Client: What is the target, and where does the binder sit on it?

Consultant: It is YigI, a medium/long-chain acyl-CoA thioesterase from Pseudomonadota. A nanobody is modelled against a group of its strands and their neighbouring loops. All structures and binding effects here are computed rather than measured, and may be mistaken.

Client: This is the target sequence: MEQRNAADLLRPRHERFRETVRESFAAQGLMRTLGASLGLVEPGIVEIAYSADPAFCQQHGFMHAGLATAVLDTACGYAALTLAAAGDDVLTAEFKVNFLRPATQPQFLARGRVIRAGRLLSVVEGDVLGFGHAGGQQDGIIRMQATMALLSREQPGD

And this is the starting nanobody: QVQLVESGGGLVQAGGSLRLSCAASGNRSNFIFMGWYRQTPGSQRELVATIILAADFKAGNTNYVDSVKGRFTISGDNAKNTVYLQMSSLKPEDTAVYYCNLRSRPGFWSELYDYWGQGTQVTVSS

Predicted structure:
Amino acid sequence: MEQRNAADLLRPRHERFRETVRESFAAQGLMRTLGASLGLVEPGIVEIAYSADPAFCQQHGFMHAGLATAVLDTACGYAALTLAAAGDDVLTAEFKVNFLRPATQPQFLARGRVIRAGRLLSVVEGDVLGFGHAGGQQDGIIRMQATMALLSREQPGD
Amino acid sequence: QVQLVESGGGLVQAGGSLRLSCAASGNRSNFIFMGWYRQTPGSQRELVATIILAADFKAGNTNYVDSVKGRFTISGDNAKNTVYLQMSSLKPEDTAVYYCNLRSRPGFWSELYDYWGQGTQVTVSS
């Protein structure tokens, strides 16, 4: 039984993994509504960038913590998807989040990284970084550890 | 080794317009955000406008400080790693040194780095 650990390079299971993530992201209404942009897509690694938007803020300019959670869940799920077989899908089974700071910054980057890719489950970690109004400083806003379920699309017995 | 080259500053009468340009050298795949900040003597540098560069296959998203919304427009030419700030309806309060900023990723899962231009003076007279 071969198994990859965190020290090994993660390898995609098909050559179109970047396109698979790209197409799925483009189809998401939530990411479009937020104006989020897909960034880095590499084996086991996905980044999503977004900016503060008054439509998603509370009255004092804080972006809702739930939005950061949704973007990060998306990045983590796509990170797992980069390592899935062609035609497989990914669903979030569980996650835990820690909210480290209010999301008051103008710019954010959500980053998802696979820690371990199993046949049925992938363990993923992620964070959202905020970049302040004066520039120069980056702040951890939220961190996540998640389990992603891989859904096989193998043809039925016939 | 990123270098930012700003241009377009100068002296202009209130109500006038200027267009700032910032070209970035270096590996485009590492760039995430570009934008403009400004600073007056004795104050902290403040964000003016930013644009997302990480979207190789989507239009970048923009953000502005409230005081310039409707008057300033940031745009980018991703093929040239260049951003522009079109400033219209300029006010004396817009007088500042304007700095180009690039936030980039030098390696995967590393800390992000800020790169700053040397600044270009914008002076708006009454």

Numbering is sequential along each chain, and each candidate is compared with the reference, the best design so far. Do the replacements phenylalanine 57 to tyrosine and serine 110 to arginine make the nanobody bind better?

Consultant: No, it is predicted to bind worse. Position 57, in CDR2, has no stable contact either way. In CDR3, Ser110 makes a backbone hydrogen bond to the target's Arg111, which disappears as the pose shifts. Charge repulsion may contribute, but neither replacement is isolated.

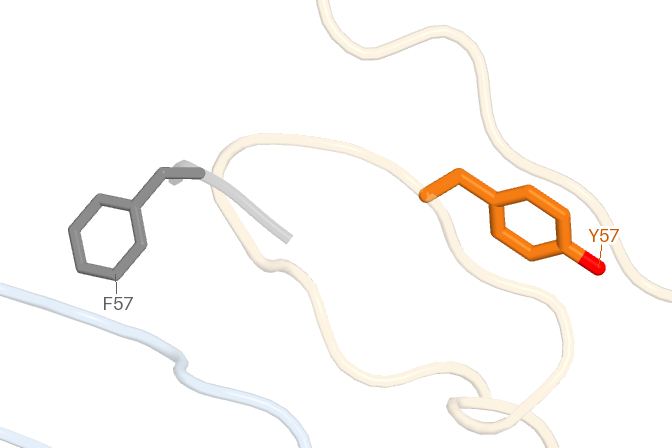
Phenylalanine 57 to tyrosine, old side chain gray and new orange, with no target residue near enough to appear in blue. Here and below, any dashes link polar atoms that lie close in one sampled model; only those that persist from model to model count as bonds in the text.

Client: Is the candidate with threonine 50 to arginine and isoleucine 52 to valine worse than the reference?

Consultant: Yes, it is predicted to be far worse. In CDR2, Thr50 rests against the target's Gln107, and Ile52 against Ser37, Ala49 and Tyr50. No reliable pose emerges afterwards. Arginine may crowd this patch, or valine may underfill it.

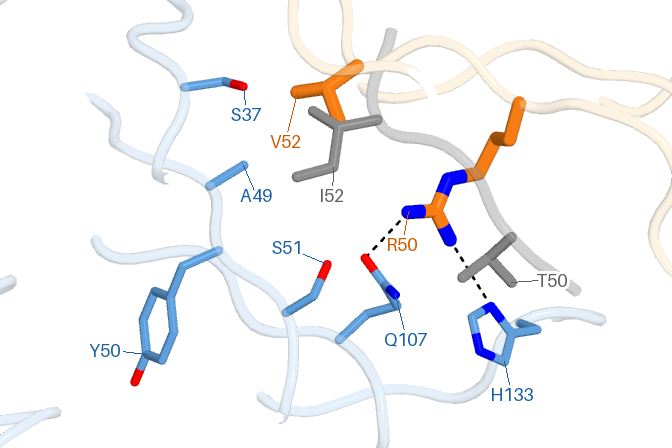
Threonine 50 to arginine and isoleucine 52 to valine, near target Ser37, Ala49, Tyr50 and Gln107.

Client: Do isoleucine 52 to arginine and arginine 105 to asparagine strengthen or weaken the complex?

Consultant: They weaken it greatly in the prediction, leaving the pose uncertain. A charge replaces the nonpolar Ile52, while CDR3 gives up Arg105, which lies against the target's Leu40 and forms a salt bridge with Glu47. Either change could be responsible.

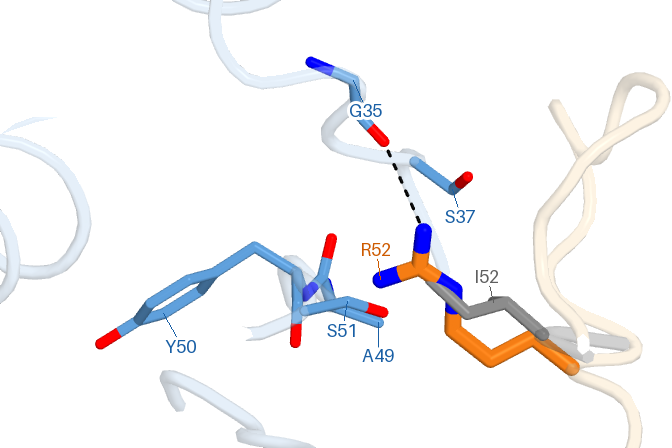
Isoleucine 52 to arginine, near target Ser37, Ala49 and Tyr50.

Client: Say whether arginine 103 to leucine with tryptophan 109 to phenylalanine hurts or helps.

Consultant: The pair is expected to hurt binding. Both are in CDR3. Leucine keeps the arginine's contact with the target's Phe131. Trp109, however, lies on the target's Arg111, Arg113 and Gly126, whereas the smaller phenylalanine only grazes Glu125.

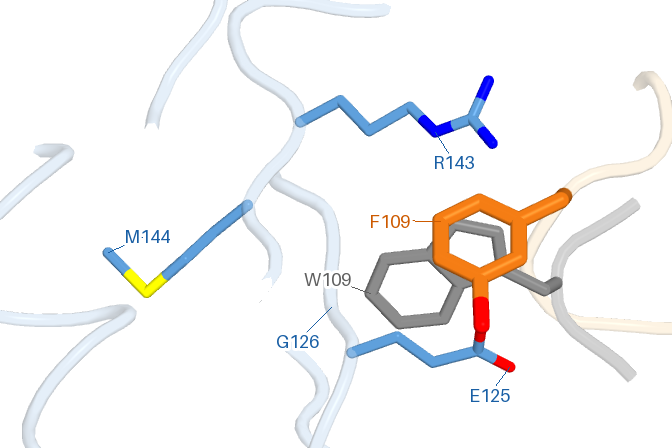
Tryptophan 109 to phenylalanine, near target Glu125 and Gly126.

Client: Does arginine 103 to leucine alone improve binding?

Consultant: No, predicted binding stays about the same. Leucine still meets the target's Phe131, and the pose shifts, trading some contacts for others. The charge seems dispensable, which points to the loss of Trp109 as the previous candidate's problem.

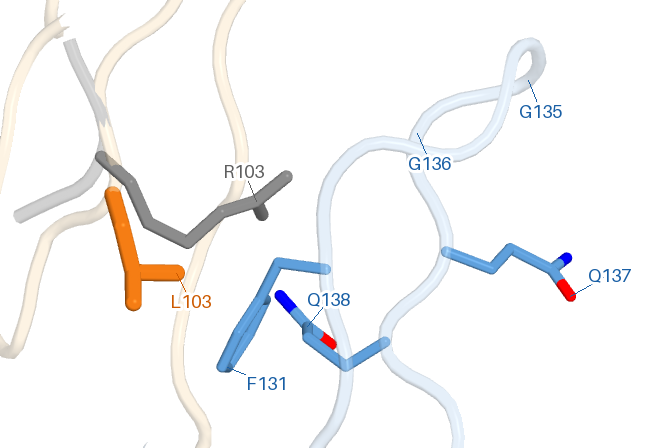
Arginine 103 to leucine, near target Phe131 and Gln138.

Client: Is the phenylalanine 108 to proline candidate worse than the reference?

Consultant: No, it is predicted to be better, and becomes the reference. Phe108, in CDR3, touches the target's Ile45 and Arg113; proline keeps Ile45 and picks up Leu40. Its compact ring plausibly suits these aliphatic side chains and may stiffen the loop.

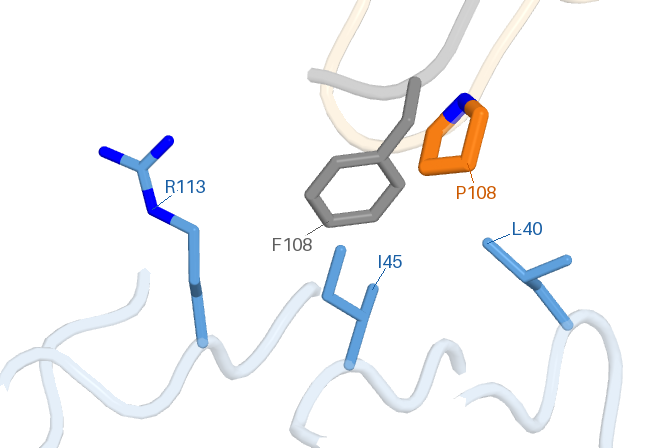
Phenylalanine 108 to proline, near target Leu40, Ile45 and Arg113.

Client: Does leucine 112 to tyrosine strengthen or weaken the complex?

Consultant: It does neither in the prediction, so the leucine stays. This CDR3 residue touches the target's Phe131. Tyrosine adds Leu109, Arg111 and Leu129, with hydrogen bonds to Glu47 and Gln138. The richer contacts bring no evident gain, and do not reveal why.

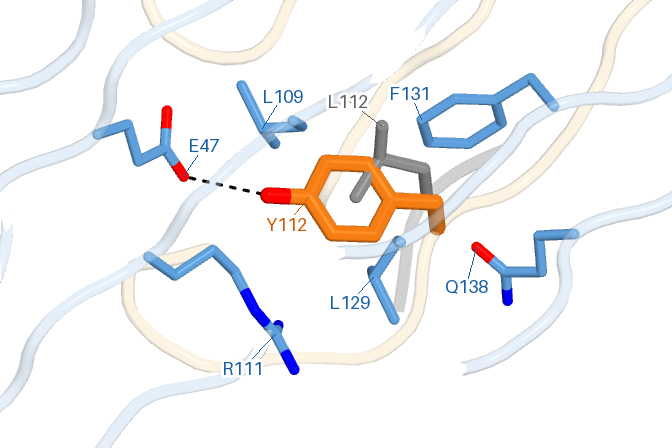
Leucine 112 to tyrosine, near target Glu47, Leu109, Leu129 and Phe131.

Client: Does isoleucine 52 to valine with leucine 112 to glutamine hurt or help?

Consultant: It hurts predicted binding severely, and no dependable pose remains. The replacements trim the side chain against the target's Ala49 and Tyr50 and put a polar one by Phe131. Every candidate replacing Ile52 has fared badly, suggesting a close fit there, though each carries another replacement.

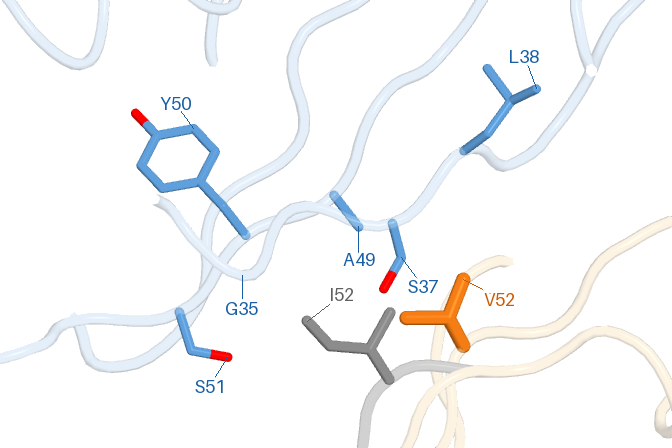
Isoleucine 52 to valine, near target Ser37, Ala49 and Tyr50.

Client: Do alanine 54 to tyrosine and tryptophan 109 to tyrosine make it bind better?

Consultant: Yes, predicted binding goes up, and both enter the reference. Ala54, in CDR2, only brushes the target's Leu38. Tyrosine covers Ser37, Leu38, Gly39, Ala49 and Leu109 and hydrogen-bonds to Glu47, apparently filling room left by small side chains. At binder position 109, tyrosine keeps the target's Ile45, exchanges Arg113 for Ala6 and hydrogen-bonds to the Pro43 backbone. This candidate cannot divide the credit.

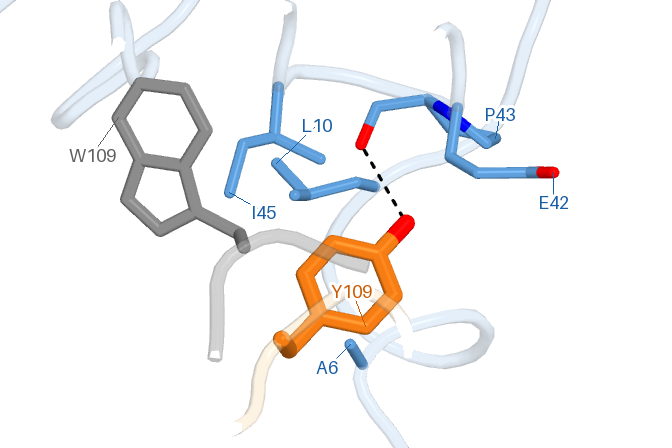
Tryptophan 109 to tyrosine, near target Ala6, Pro43 and Ile45.

Client: Is the lysine 58 to aspartate candidate worse than the reference?

Consultant: No, it is computed to be equivalent, and the lysine stays. Neither side chain at this CDR2 position holds a contact with the target, which probably explains why reversing the charge matters so little.

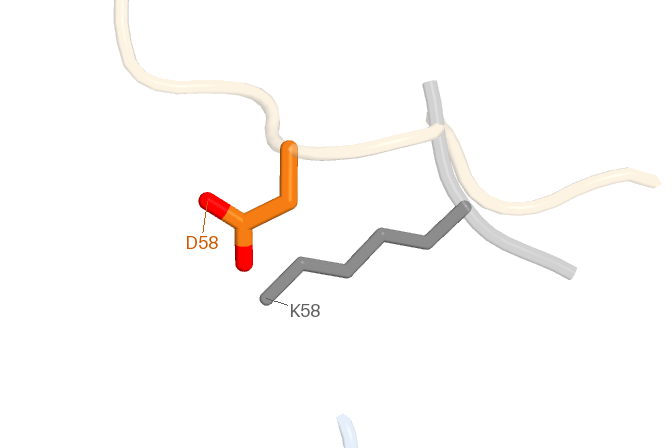
Lysine 58 to aspartate, with no target residue close enough to draw.

Client: Do isoleucine 32 to lysine and leucine 112 to methionine strengthen or weaken the complex?

Consultant: They are predicted to weaken it. Ile32, in CDR1, leans on the target's Leu109, and lysine loses that contact. Methionine meets the target's Leu129 in place of Leu109 and Phe131. Both withdraw nonpolar cover from the same patch, so either may be costly.

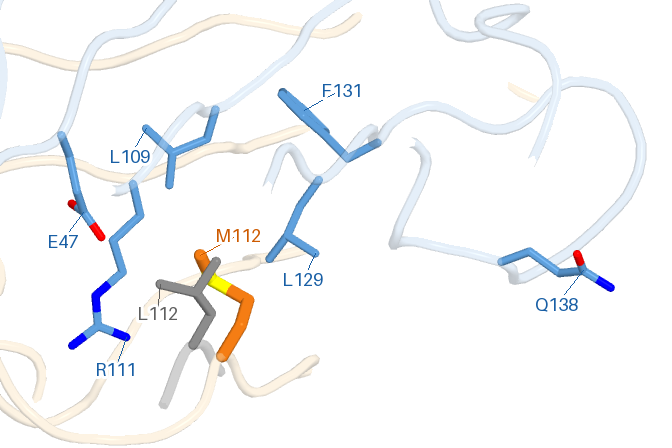
Leucine 112 to methionine, near target Leu109, Leu129 and Phe131.

Client: Say whether isoleucine 51 to methionine with tyrosine 54 to asparagine hurts or helps.

Consultant: It hurts, by the prediction. Position 51, in CDR2, only skims the target's Gln107 either way. Asparagine loses all the tyrosine's contacts, including Gly39, Ala49 and the bond to Glu47. The missing ring is the likelier cause, although it is not isolated.

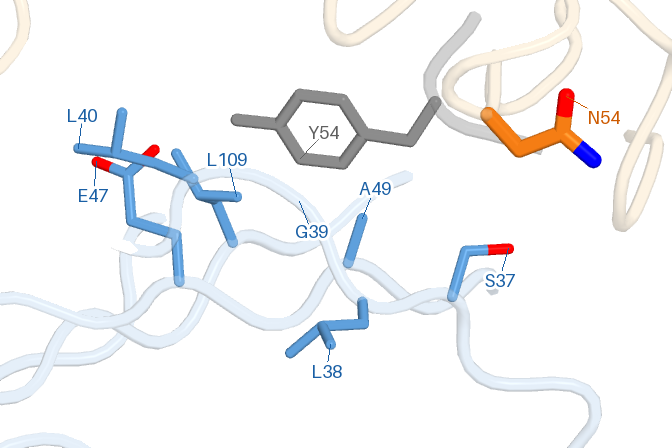
Tyrosine 54 to asparagine, near target Ser37, Gly39, Glu47 and Ala49.

Client: Do isoleucine 51 to tryptophan and arginine 103 to tyrosine improve binding?

Consultant: No, the modelled binding is worse. Tryptophan loses the faint touch on the target's Gln107. Tyrosine keeps Phe131, adds Gly136 and Gln138, and hydrogen-bonds to the Gly136 backbone, while the binder's Asp114 loses Gly136. These contacts do not readily explain the decline.

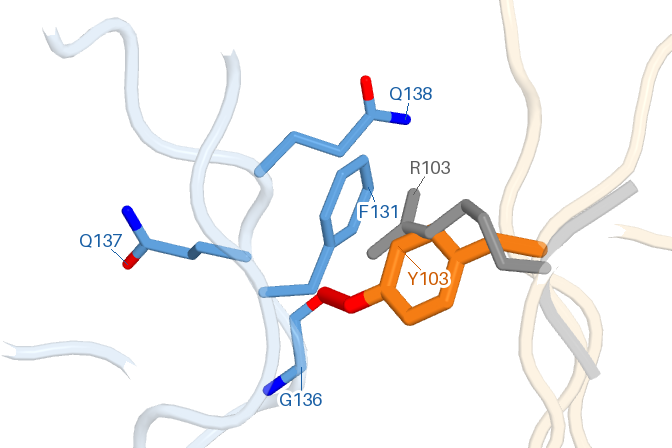
Arginine 103 to tyrosine, near target Phe131, Gly136 and Gln138.

Client: Is the candidate with phenylalanine 33 to alanine and tyrosine 54 to phenylalanine worse than the reference?

Consultant: Yes, far worse in the prediction. Phe33, in CDR1, spans the target's Ala49, Gln107, Leu109 and Phe131, and alanine holds none of them. Phe54 keeps most of the tyrosine's packing but loses Ser37 and the bond to Glu47. The gap at position 33 looks the greater loss.

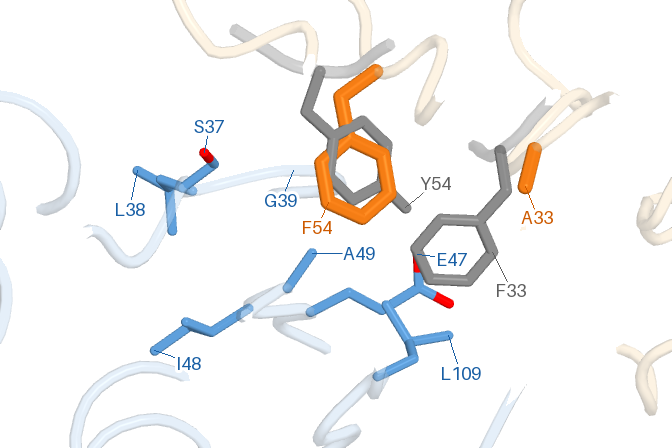
Phenylalanine 33 to alanine and tyrosine 54 to phenylalanine, near target Gly39, Ala49 and Leu109.

Client: Does tyrosine 109 to phenylalanine strengthen or weaken the complex?

Consultant: It weakens the modelled complex. Without its hydroxyl, the ring cannot bond to the target's Pro43 backbone, and it leaves Ala6 and Ile45 for Arg111, Gly112 and Arg113. The hydroxyl appears to hold the ring in place.

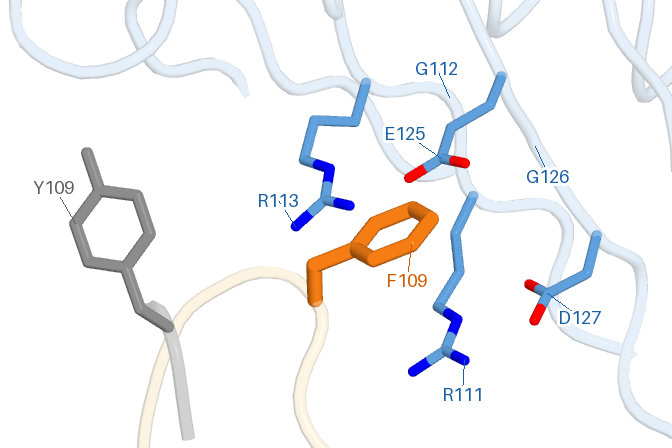
Tyrosine 109 to phenylalanine, near target Arg111, Gly112 and Arg113.

Client: Does tyrosine 54 to phenylalanine with alanine 55 to glycine hurt or help?

Consultant: It helps predicted binding, and both are kept. Phenylalanine retains the tyrosine's packing, adds the target's Ile48 and lies against Glu47 instead of hydrogen-bonding to it. Glycine gives up a slight touch on Ser37 and may let CDR2 settle, though their shares are unknown. Since Phe54 is tolerated here, losing Phe33 probably caused the earlier large drop.

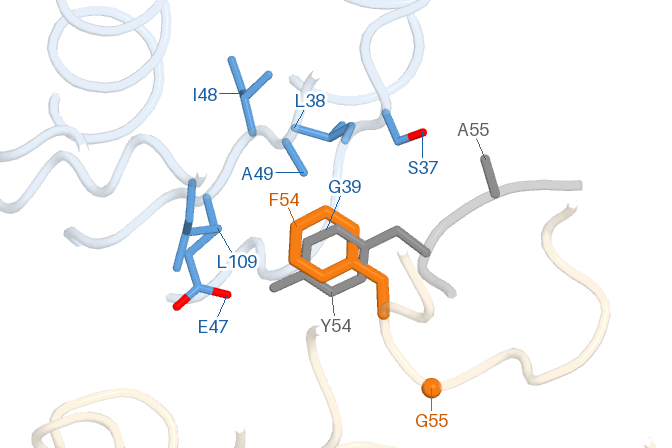
Tyrosine 54 to phenylalanine and alanine 55 to glycine, near target Ser37, Glu47, Ile48 and Ala49.

Client: Which design is best overall?

Consultant: That last candidate, predicted to bind far better than the start, with a confidently modelled interface. It carries alanine 54 to phenylalanine, alanine 55 to glycine, phenylalanine 108 to proline and tryptophan 109 to tyrosine.

Its sequence is: QVQLVESGGGLVQAGGSLRLSCAASGNRSNFIFMGWYRQTPGSQRELVATIILFGDFKAGNTNYVDSVKGRFTISGDNAKNTVYLQMSSLKPEDTAVYYCNLRSRPGPYSELYDYWGQGTQVTVSS

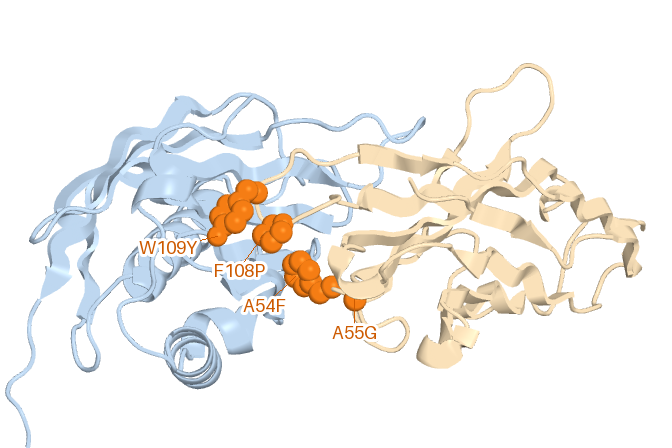
The whole final complex, target pale blue and binder pale orange, with side chains that differ from the start as orange spheres.

Client: What does this target want from a binder?

Consultant: The predictions favor nonpolar cover over the target's Ala49, Leu109 and Phe131 region, supplied by the binder's Phe33, Ile52, Ile32 and Leu112. They favor an aromatic ring at binder position 54, across the target's Ser37 to Gly39, with no hydroxyl required. In CDR3 they favor proline at 108 against the target's Leu40, and tyrosine at 109, whose hydroxyl reaches the Pro43 backbone. The binder's Arg105 keeps its salt bridge to Glu47, and Ser110 its backbone bond to Arg111.

They argue against phenylalanine at binder position 109 and, from paired replacements only, against shrinking Phe33 or Ile52 or putting charged or small polar side chains on the nonpolar patch. Extra contacts alone, as with tyrosine at binder position 112, do not guarantee better predicted binding.